# Antibody replacements against an Lrp/AsnC family regulator

The target is an Lrp/AsnC family transcriptional regulator from the TACK group.

Target sequence: MLEAFIAVSVRPSSTTDLKRSFSANEKIKEVFYVTGEFDFLMKVEAANTFELAKIIEGLRSQEGVENTVTFIVLEKLK

Starting antibody Fv, numbered sequentially along each chain: VH: QVQLQESGPGLVKPSQTLSLTCSFSGFSISNDDYMFGWIRQPSGKGLEWLAHIFGSGFILYNPSLKSRLTISKDTSKNQVSLKITSVTAADTAVYFCARSTPEVPGFDSWGQGTLVTVSS VL: DIQMTQSTSSLSASVGDRVTITCRASQSVLNMFNWYQQKPGKAVKLLIYWASDLHSGVPSRFSGSGSGTDYTLTISSLQQEDFATYFCQQNLVLPFTFGQGTKLEIK

Backbone model:
């Protein structure tokens, strides 16, 4: 099981719809509306890299999603 | 029984486009989560992953080759194709197509490979 | 890119020998790690996936072990049909990368 964090930037006009969509997405384990360069930070789990790629493509295909950056967890330190 | 067969030009001149086709039998390539990919092996060297396409049409490319690669599928012919533009001698290799499944992450079925030589 | 290093390019052995082939990844691959067998003119065969899971139809004399960066393929009692080239592969991070291969030859 892979764990990954995904930072997502969105078009400001899509923020409300995307908050609703991300909150309802069962593949997203945790999602936060955050300050800084990105608008959302989320944690996902996937069985393998191919399943992770499908999750990322699903996010990128949503109207208003402008960019994603993925951080695969190599080790949980705490 | 799943079988994969590569078909390619054998010989391609430098700067031209290399086109490869993989024909599948024993299942349909449409509308499933399976992935179909291309791997190559230069003579006496290791294997290099090139690209994958899902039955859904989602695509992954090797980032270092992405600008020269196009993978596509033709569901009516049950075929997956790969094009490599602007070829050089470095593209001379045996080209394999392969399948990946959701249950077995890896390349669980391969074709026998087809040699493509890039030469003047 | 994750480099996959098989420190031995060629290995000589006899039928019945226990053979071990090693592979090191340049960073942890979280057991997203596979072993393949290649014979000239034949389709490549998946042996082991998820570092240690035996693929369907592969003889039980094959086993995989390891974690993090260091992985091992073991053949417990070598058979005539096992003389081939063996490749490791990681499928955690794009691009998916392979080791350069270890050729297992008859002594």

All structures and effects on binding described here are computed predictions, not laboratory measurements.

## Trial 1: VL N91S + L92F + F96M

Q: What happens when the third VL loop takes N91S + L92F + F96M?

A: Predicted affinity is lower, so the starting design remains the current lead. There, the backbones of VL Asn91 and Leu92 hydrogen-bond to target Thr49, VL Leu92 rests against target Leu2 and Ile72, and VL Phe96 meets target Thr49 and Phe50. The variant cannot be placed reliably, so which contacts suffer is unknown.

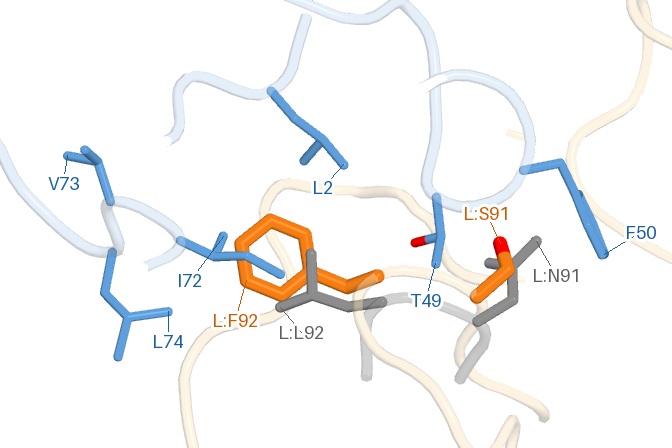
VL N91S + L92F overlaid on the earlier pose near target Leu2, Thr49 and Ile72, with old side chains gray, new ones orange and target residues blue. Throughout, dashed lines are the polar contacts of just the one model drawn; the text counts only contacts that most of the models share.

## Trial 2: VL L30F + W50P

Q: How does the design respond to VL L30F + W50P?

A: The pair is expected to reduce affinity and is dropped. Beforehand, VL Leu30 touches target Leu74 and VL Trp50 touches target Ala47; afterwards, the binding arrangement is uncertain. Proline removes a broad ring and constrains the backbone, a plausible cost, though the bulkier VL Phe30 could also matter.

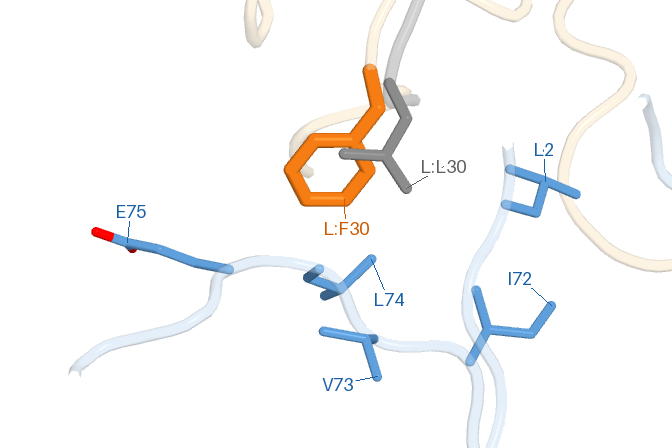
VL L30F overlaid on the earlier pose, beside target Leu2, Ile72 and Leu74.

## Trial 3: VH P102D + VL N31D

Q: What do the aspartates of VH P102D + VL N31D do?

A: Predicted affinity is higher, and both enter the current lead. VH Pro102 only grazes target Asn48 and Glu51, whereas VH Asp102 makes a backbone hydrogen bond to target Asn48 and a salt bridge with target Lys54. VH Asp33 loses its own bridge to that lysine. VL position 31 has no stable contact in either form, making the VH replacement the likelier contributor.

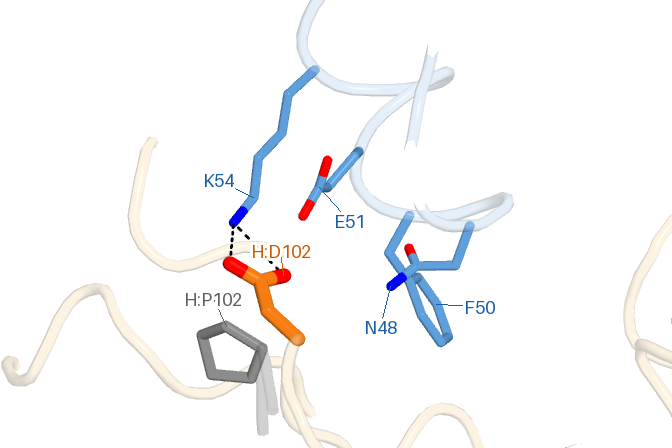
VH P102D with target Asn48, Phe50, Glu51 and Lys54.

## Trial 4: VH P105N + VL L94F

Q: Where does VH P105N + VL L94F take the design?

A: These replacements are expected to enhance affinity, and both are kept. VH Pro105 lies against target Asn48 and Phe50 but cannot donate a hydrogen bond. Asparagine can, and it bonds to the backbone and side chain of target Thr49. VL Phe94 also reaches target Thr49 and Phe50, where leucine has no lasting contact. Either gain may outweigh VL Leu30 leaving target Leu2.

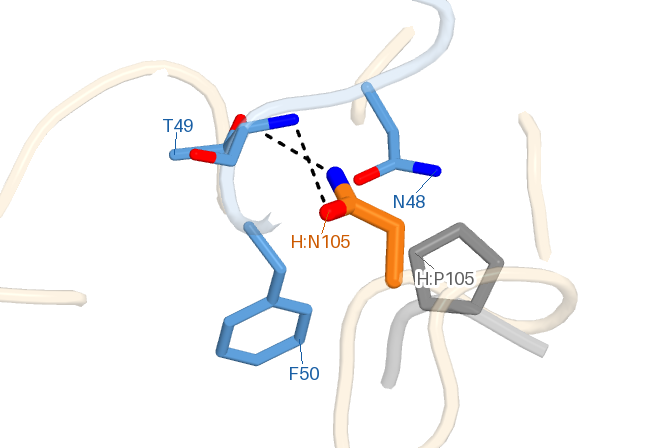
VH P105N beside target Asn48, Thr49 and Phe50.

## Trial 5: VH L60N + VL M32E + VL N91V

Q: What follows from VH L60N + VL M32E + VL N91V?

A: The variant becomes the current lead, with higher predicted affinity. VL Glu32 retains methionine's contacts with target Leu2 and Asn48 and adds hydrogen bonds to the backbone and side chain of target Thr49, a role suited to a carboxylate. VL Val91 preserves the bond to that threonine, which comes from the binder's backbone. VH Asn60 gives up only a faint contact with target Ala53.

Elsewhere, VH Asp33 regains its salt bridge, while VH His52 and Ser100 lose their packing against target Phe50. The glutamate is an appealing explanation, but it is not tested alone.

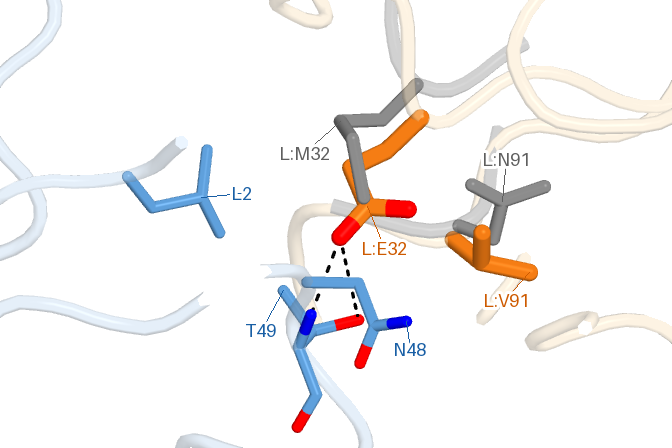
VL M32E + N91V with target Leu2, Asn48 and Thr49.

## Trial 6: VH F58Y + VH N105S + VL W50F

Q: How does VH F58Y + VH N105S + VL W50F fare?

A: Predicted affinity is lower, and the current lead stands. VH Tyr58 meets target Ala53 and Glu57 just as phenylalanine does. VH Ser105, however, loses the hydrogen bond to target Thr49 and the contact with Phe50, perhaps because it is too short. VL Phe50 trades tryptophan's contact with target Asn48 for a glancing one with Ala47.

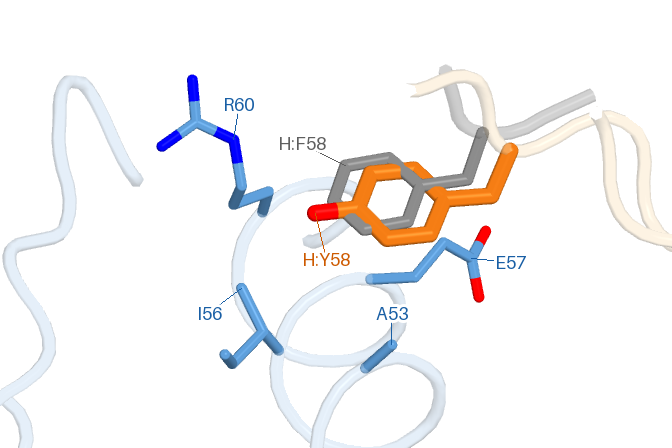
VH F58Y near target Ala53, Ile56, Glu57 and Arg60.

## Trial 7: VH M35W + VL L30Y + VL F96T

Q: What is the effect of VH M35W + VL L30Y + VL F96T?

A: This set is expected to reduce affinity sharply and is discarded. In the current lead, VH Met35 touches target Phe50, VL Leu30 sits against target Leu2 and Leu74, and VL Phe96 brushes target Thr49. Larger rings might crowd those hydrophobic contacts, but without a dependable model of the complex this remains conjecture.

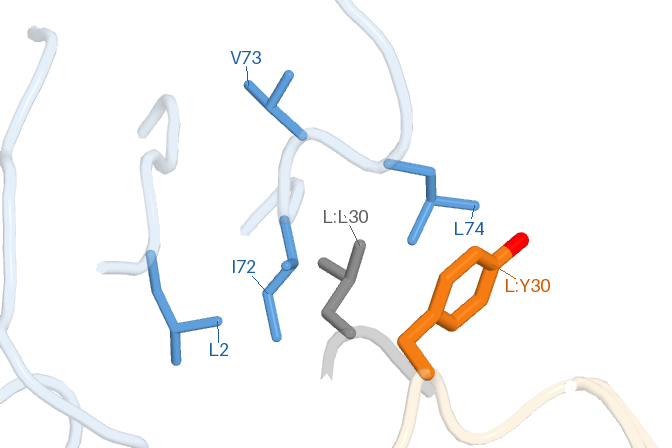
VL L30Y beside target Leu2, Ile72 and Leu74.

## Trial 8: VH G57R + VL V93I

Q: What comes of VH G57R + VL V93I?

A: Predicted affinity is far lower, so neither is adopted. VH Gly57 and VL Val93 have no persistent target contact, and the variant has no trustworthy placement. The contacts do not explain this result.

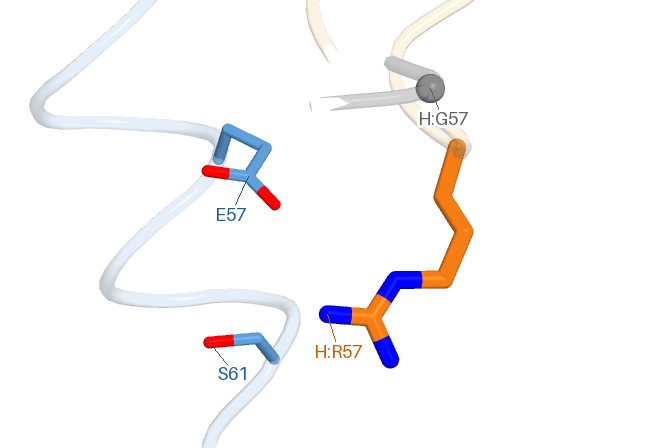
VH G57R overlaid on the earlier pose, near target Glu57 and Ser61.

## Trial 9: VH D102P + VH N105S + VL F94L

Q: How does VH D102P + VH N105S + VL F94L compare with the current lead?

A: It is rejected, with much lower predicted affinity. VH Pro102 still touches target Phe50 but loses the backbone bond to Asn48 and the salt bridge with Lys54. VH Ser105 loses asparagine's hold on target Asn48, Thr49 and Phe50. VL position 94 is disengaged in both models, which points toward the VH replacements as the cause.

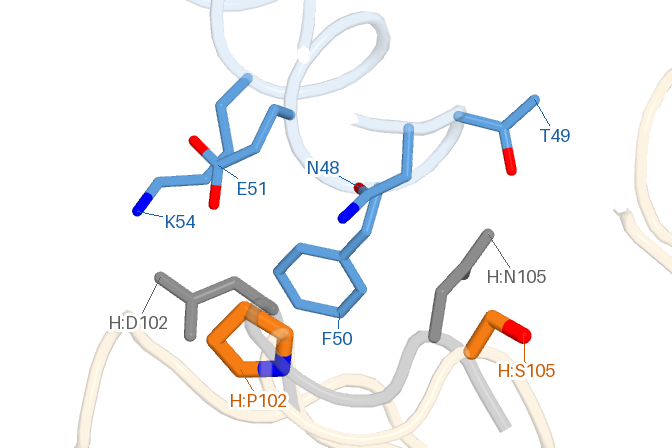
VH D102P + N105S with target Asn48, Thr49, Phe50 and Lys54.

## Trial 10: VH F54W + D102T

Q: What should we expect from VH F54W + D102T?

A: The pair is expected to reduce affinity greatly and is left behind. VH Thr102 keeps the backbone bond to target Asn48 but, being neutral, cannot form the salt bridge with Lys54. VH Trp54 stays on target Phe50 while losing Ala53, and VH Asn105 loses its bond to target Thr49. Both missing charge and added bulk may contribute.

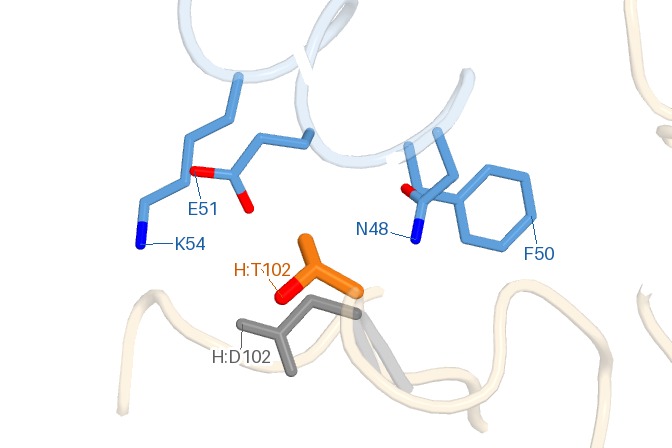
VH D102T among target Asn48, Phe50, Glu51 and Lys54.

## Trial 11: VH S100E + VL W50R + VL F96W

Q: Which way does VH S100E + VL W50R + VL F96W move the prediction?

A: Predicted affinity is lower, leaving the current lead in place. VH Glu100 meets target Phe50 more fully than serine does, and VL Trp96, like phenylalanine, only skims target Thr49. VL Arg50 loses tryptophan's contact with target Asn48, suggesting that a flexible, charged chain substitutes poorly for the broad ring.

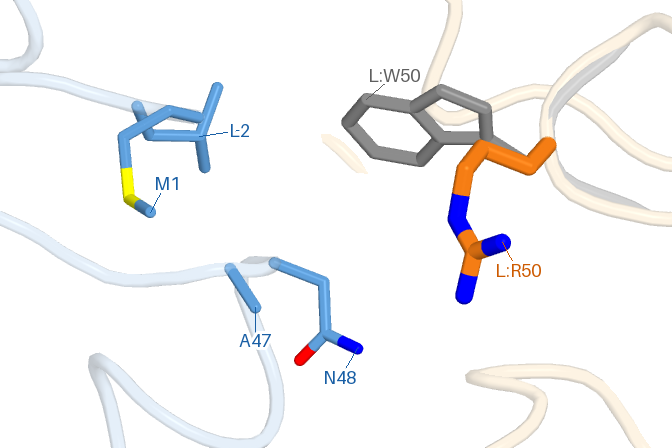
VL W50R near target Leu2, Ala47 and Asn48.

## Trial 12: VH N31T + VH G57R + VL P95Q

Q: What happens with VH N31T + VH G57R + VL P95Q?

A: The combination is expected to enhance affinity and is carried forward. Unlike glycine, VH Arg57 lies along target Glu57 and Arg60, forming hydrogen bonds that involve backbone atoms. VH Phe54 and Ser56 also engage target Glu57, although VH Phe58 leaves it and VH Asp33 loses its salt bridge.

The other replaced positions make no stable contact before or after. Since G57R also appears in trial 8, its value seems to depend on the accompanying replacements.

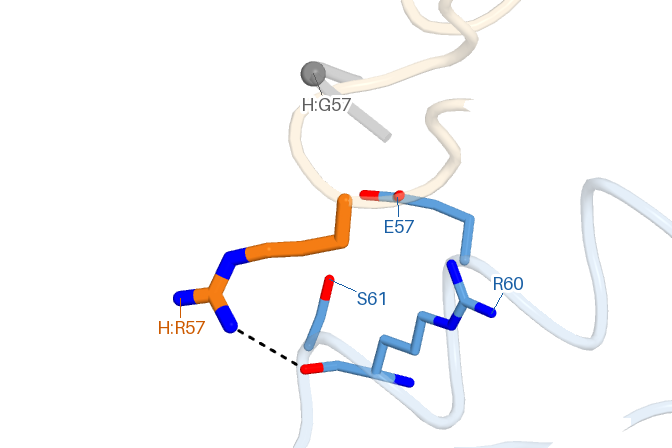
VH G57R with target Glu57, Arg60 and Ser61, the old binder overlaid on the new pose.

## Trial 13: VL V29L + V93I

Q: What do the slightly larger side chains of VL V29L + V93I do?

A: Predicted affinity is about the same, and the current lead is retained. Neither position engages the target in either design. Nearby, VL Phe94 gains target Thr49 while VL Leu92 loses target Leu2. V93I is tolerated here, so it cannot simply be blamed for trial 8.

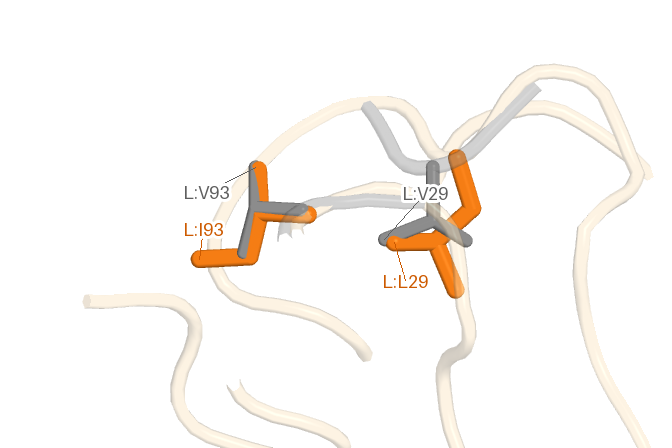
VL V29L + V93I, with no target residue close enough to draw.

## Trial 14: VH R57G + VL F94L

Q: How does the design respond to VH R57G + VL F94L?

A: Predicted affinity is far lower, so arginine and phenylalanine stay. VH Gly57 loses the contacts with target Glu57 and Arg60, and VH Phe54 leaves target Lys54 and Glu57. VL Phe94, by now settled against target Leu52, Ile56 and Thr70, gives way to a leucine touching only target Ala53. Both losses plausibly matter.

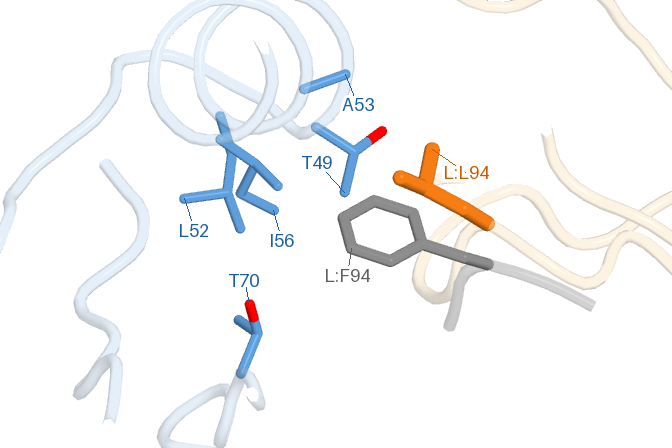
VL F94L beside target Leu52, Ala53, Ile56 and Thr70.

## Trial 15: VH D32S + G106A

Q: What follows from VH D32S + G106A?

A: Together they are expected to enhance affinity, and both join the current lead. Neither position holds the target before or after, so the effect is probably indirect, perhaps through loop shape. VH Ser56 gains a hydrogen bond to target Glu57, VH Phe58 reaches target Arg60, and VH Asn105 bonds to the backbone of target Thr49. Meanwhile, VH Met35 and Asp102 ease away from target Phe50.

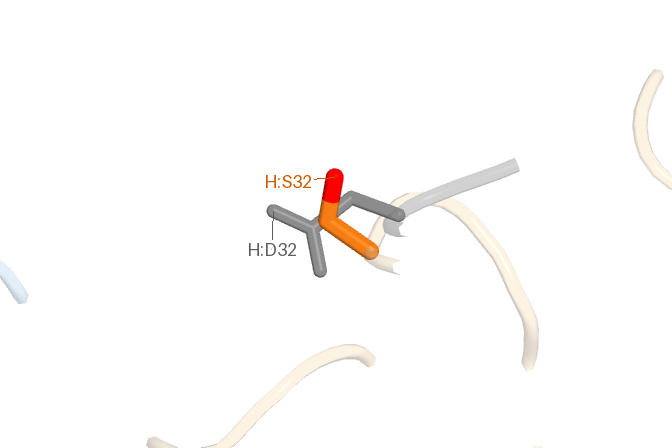
VH D32S, with no target residue near enough to show.

## Trial 16: VH M35G + D102Y + E103I

Q: What is the effect of VH M35G + D102Y + E103I?

A: Predicted affinity is much lower, and the set is dropped. In the current lead, VH Met35 only grazes target Ala53, while VH Asp102 and Glu103 brush the region around target Phe50. Such light contacts do not explain the drop, and the variant's placement is uncertain. Altered loop support or lost negative charge could be involved.

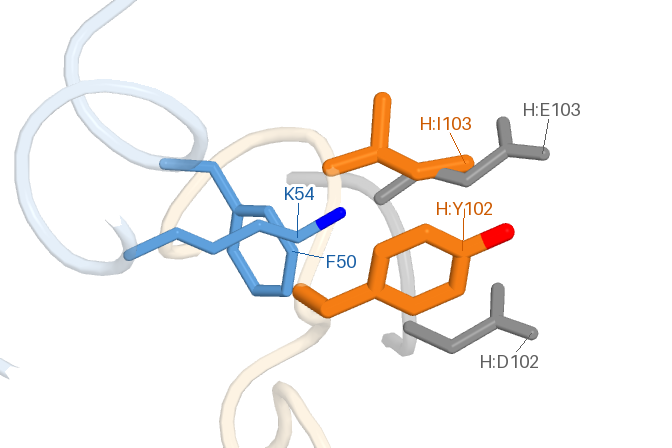
VH D102Y + E103I overlaid on the earlier pose, near target Phe50 and Lys54.

## The resulting design

The best design comes from trial 15, with far higher predicted affinity than the start and a confidently modelled interface. It carries VH N31T + D32S + G57R + L60N + P102D + P105N + G106A and VL N31D + M32E + N91V + L94F + P95Q.

Final sequence: VH: QVQLQESGPGLVKPSQTLSLTCSFSGFSISTSDYMFGWIRQPSGKGLEWLAHIFGSRFINYNPSLKSRLTISKDTSKNQVSLKITSVTAADTAVYFCARSTDEVNAFDSWGQGTLVTVSS VL: DIQMTQSTSSLSASVGDRVTITCRASQSVLDEFNWYQQKPGKAVKLLIYWASDLHSGVPSRFSGSGSGTDYTLTISSLQQEDFATYFCQQVLVFQFTFGQGTKLEIK

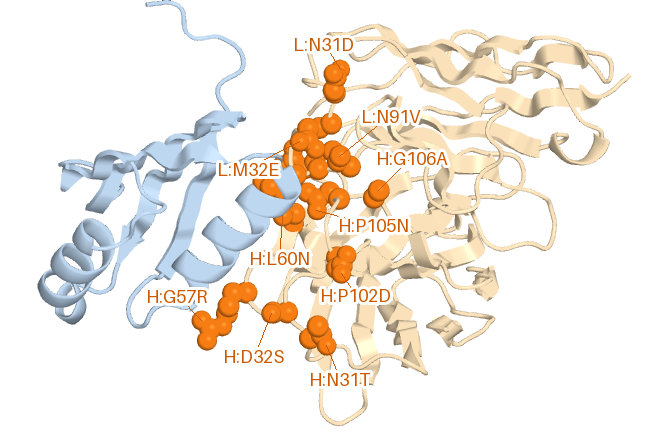
The whole final complex, with the target pale blue, the binder pale orange and side chains that differ from the start as orange spheres.

## What does this target want from a binder?

The predictions favor hydrogen-bonding partners around target Thr49: VH Asn105 and VL Glu32 reach its backbone and side chain, while VL position 91 contributes through its own backbone. Along the target's helix from Phe50 to Arg60, they favor aromatic rings at VH 54, VH 58 and VL 94. In a suitable sequence context, VH Ser56 and Arg57 add hydrogen bonds around target Glu57 and Arg60. Leucines at VL 30 and 92 cover target Leu2, Ile72 and Leu74, and VL Trp50 rests against target Asn48.

Aspartate is favored at VH 102, although its salt bridge is absent from the final model. The predictions disfavor combinations that replace it, shorten VH Asn105 to serine, remove VL Trp50, or put aromatic rings at VL 30 or 92. Because every trial changes several residues, these preferences are inferences about combinations, in which positions outside the interface can also count.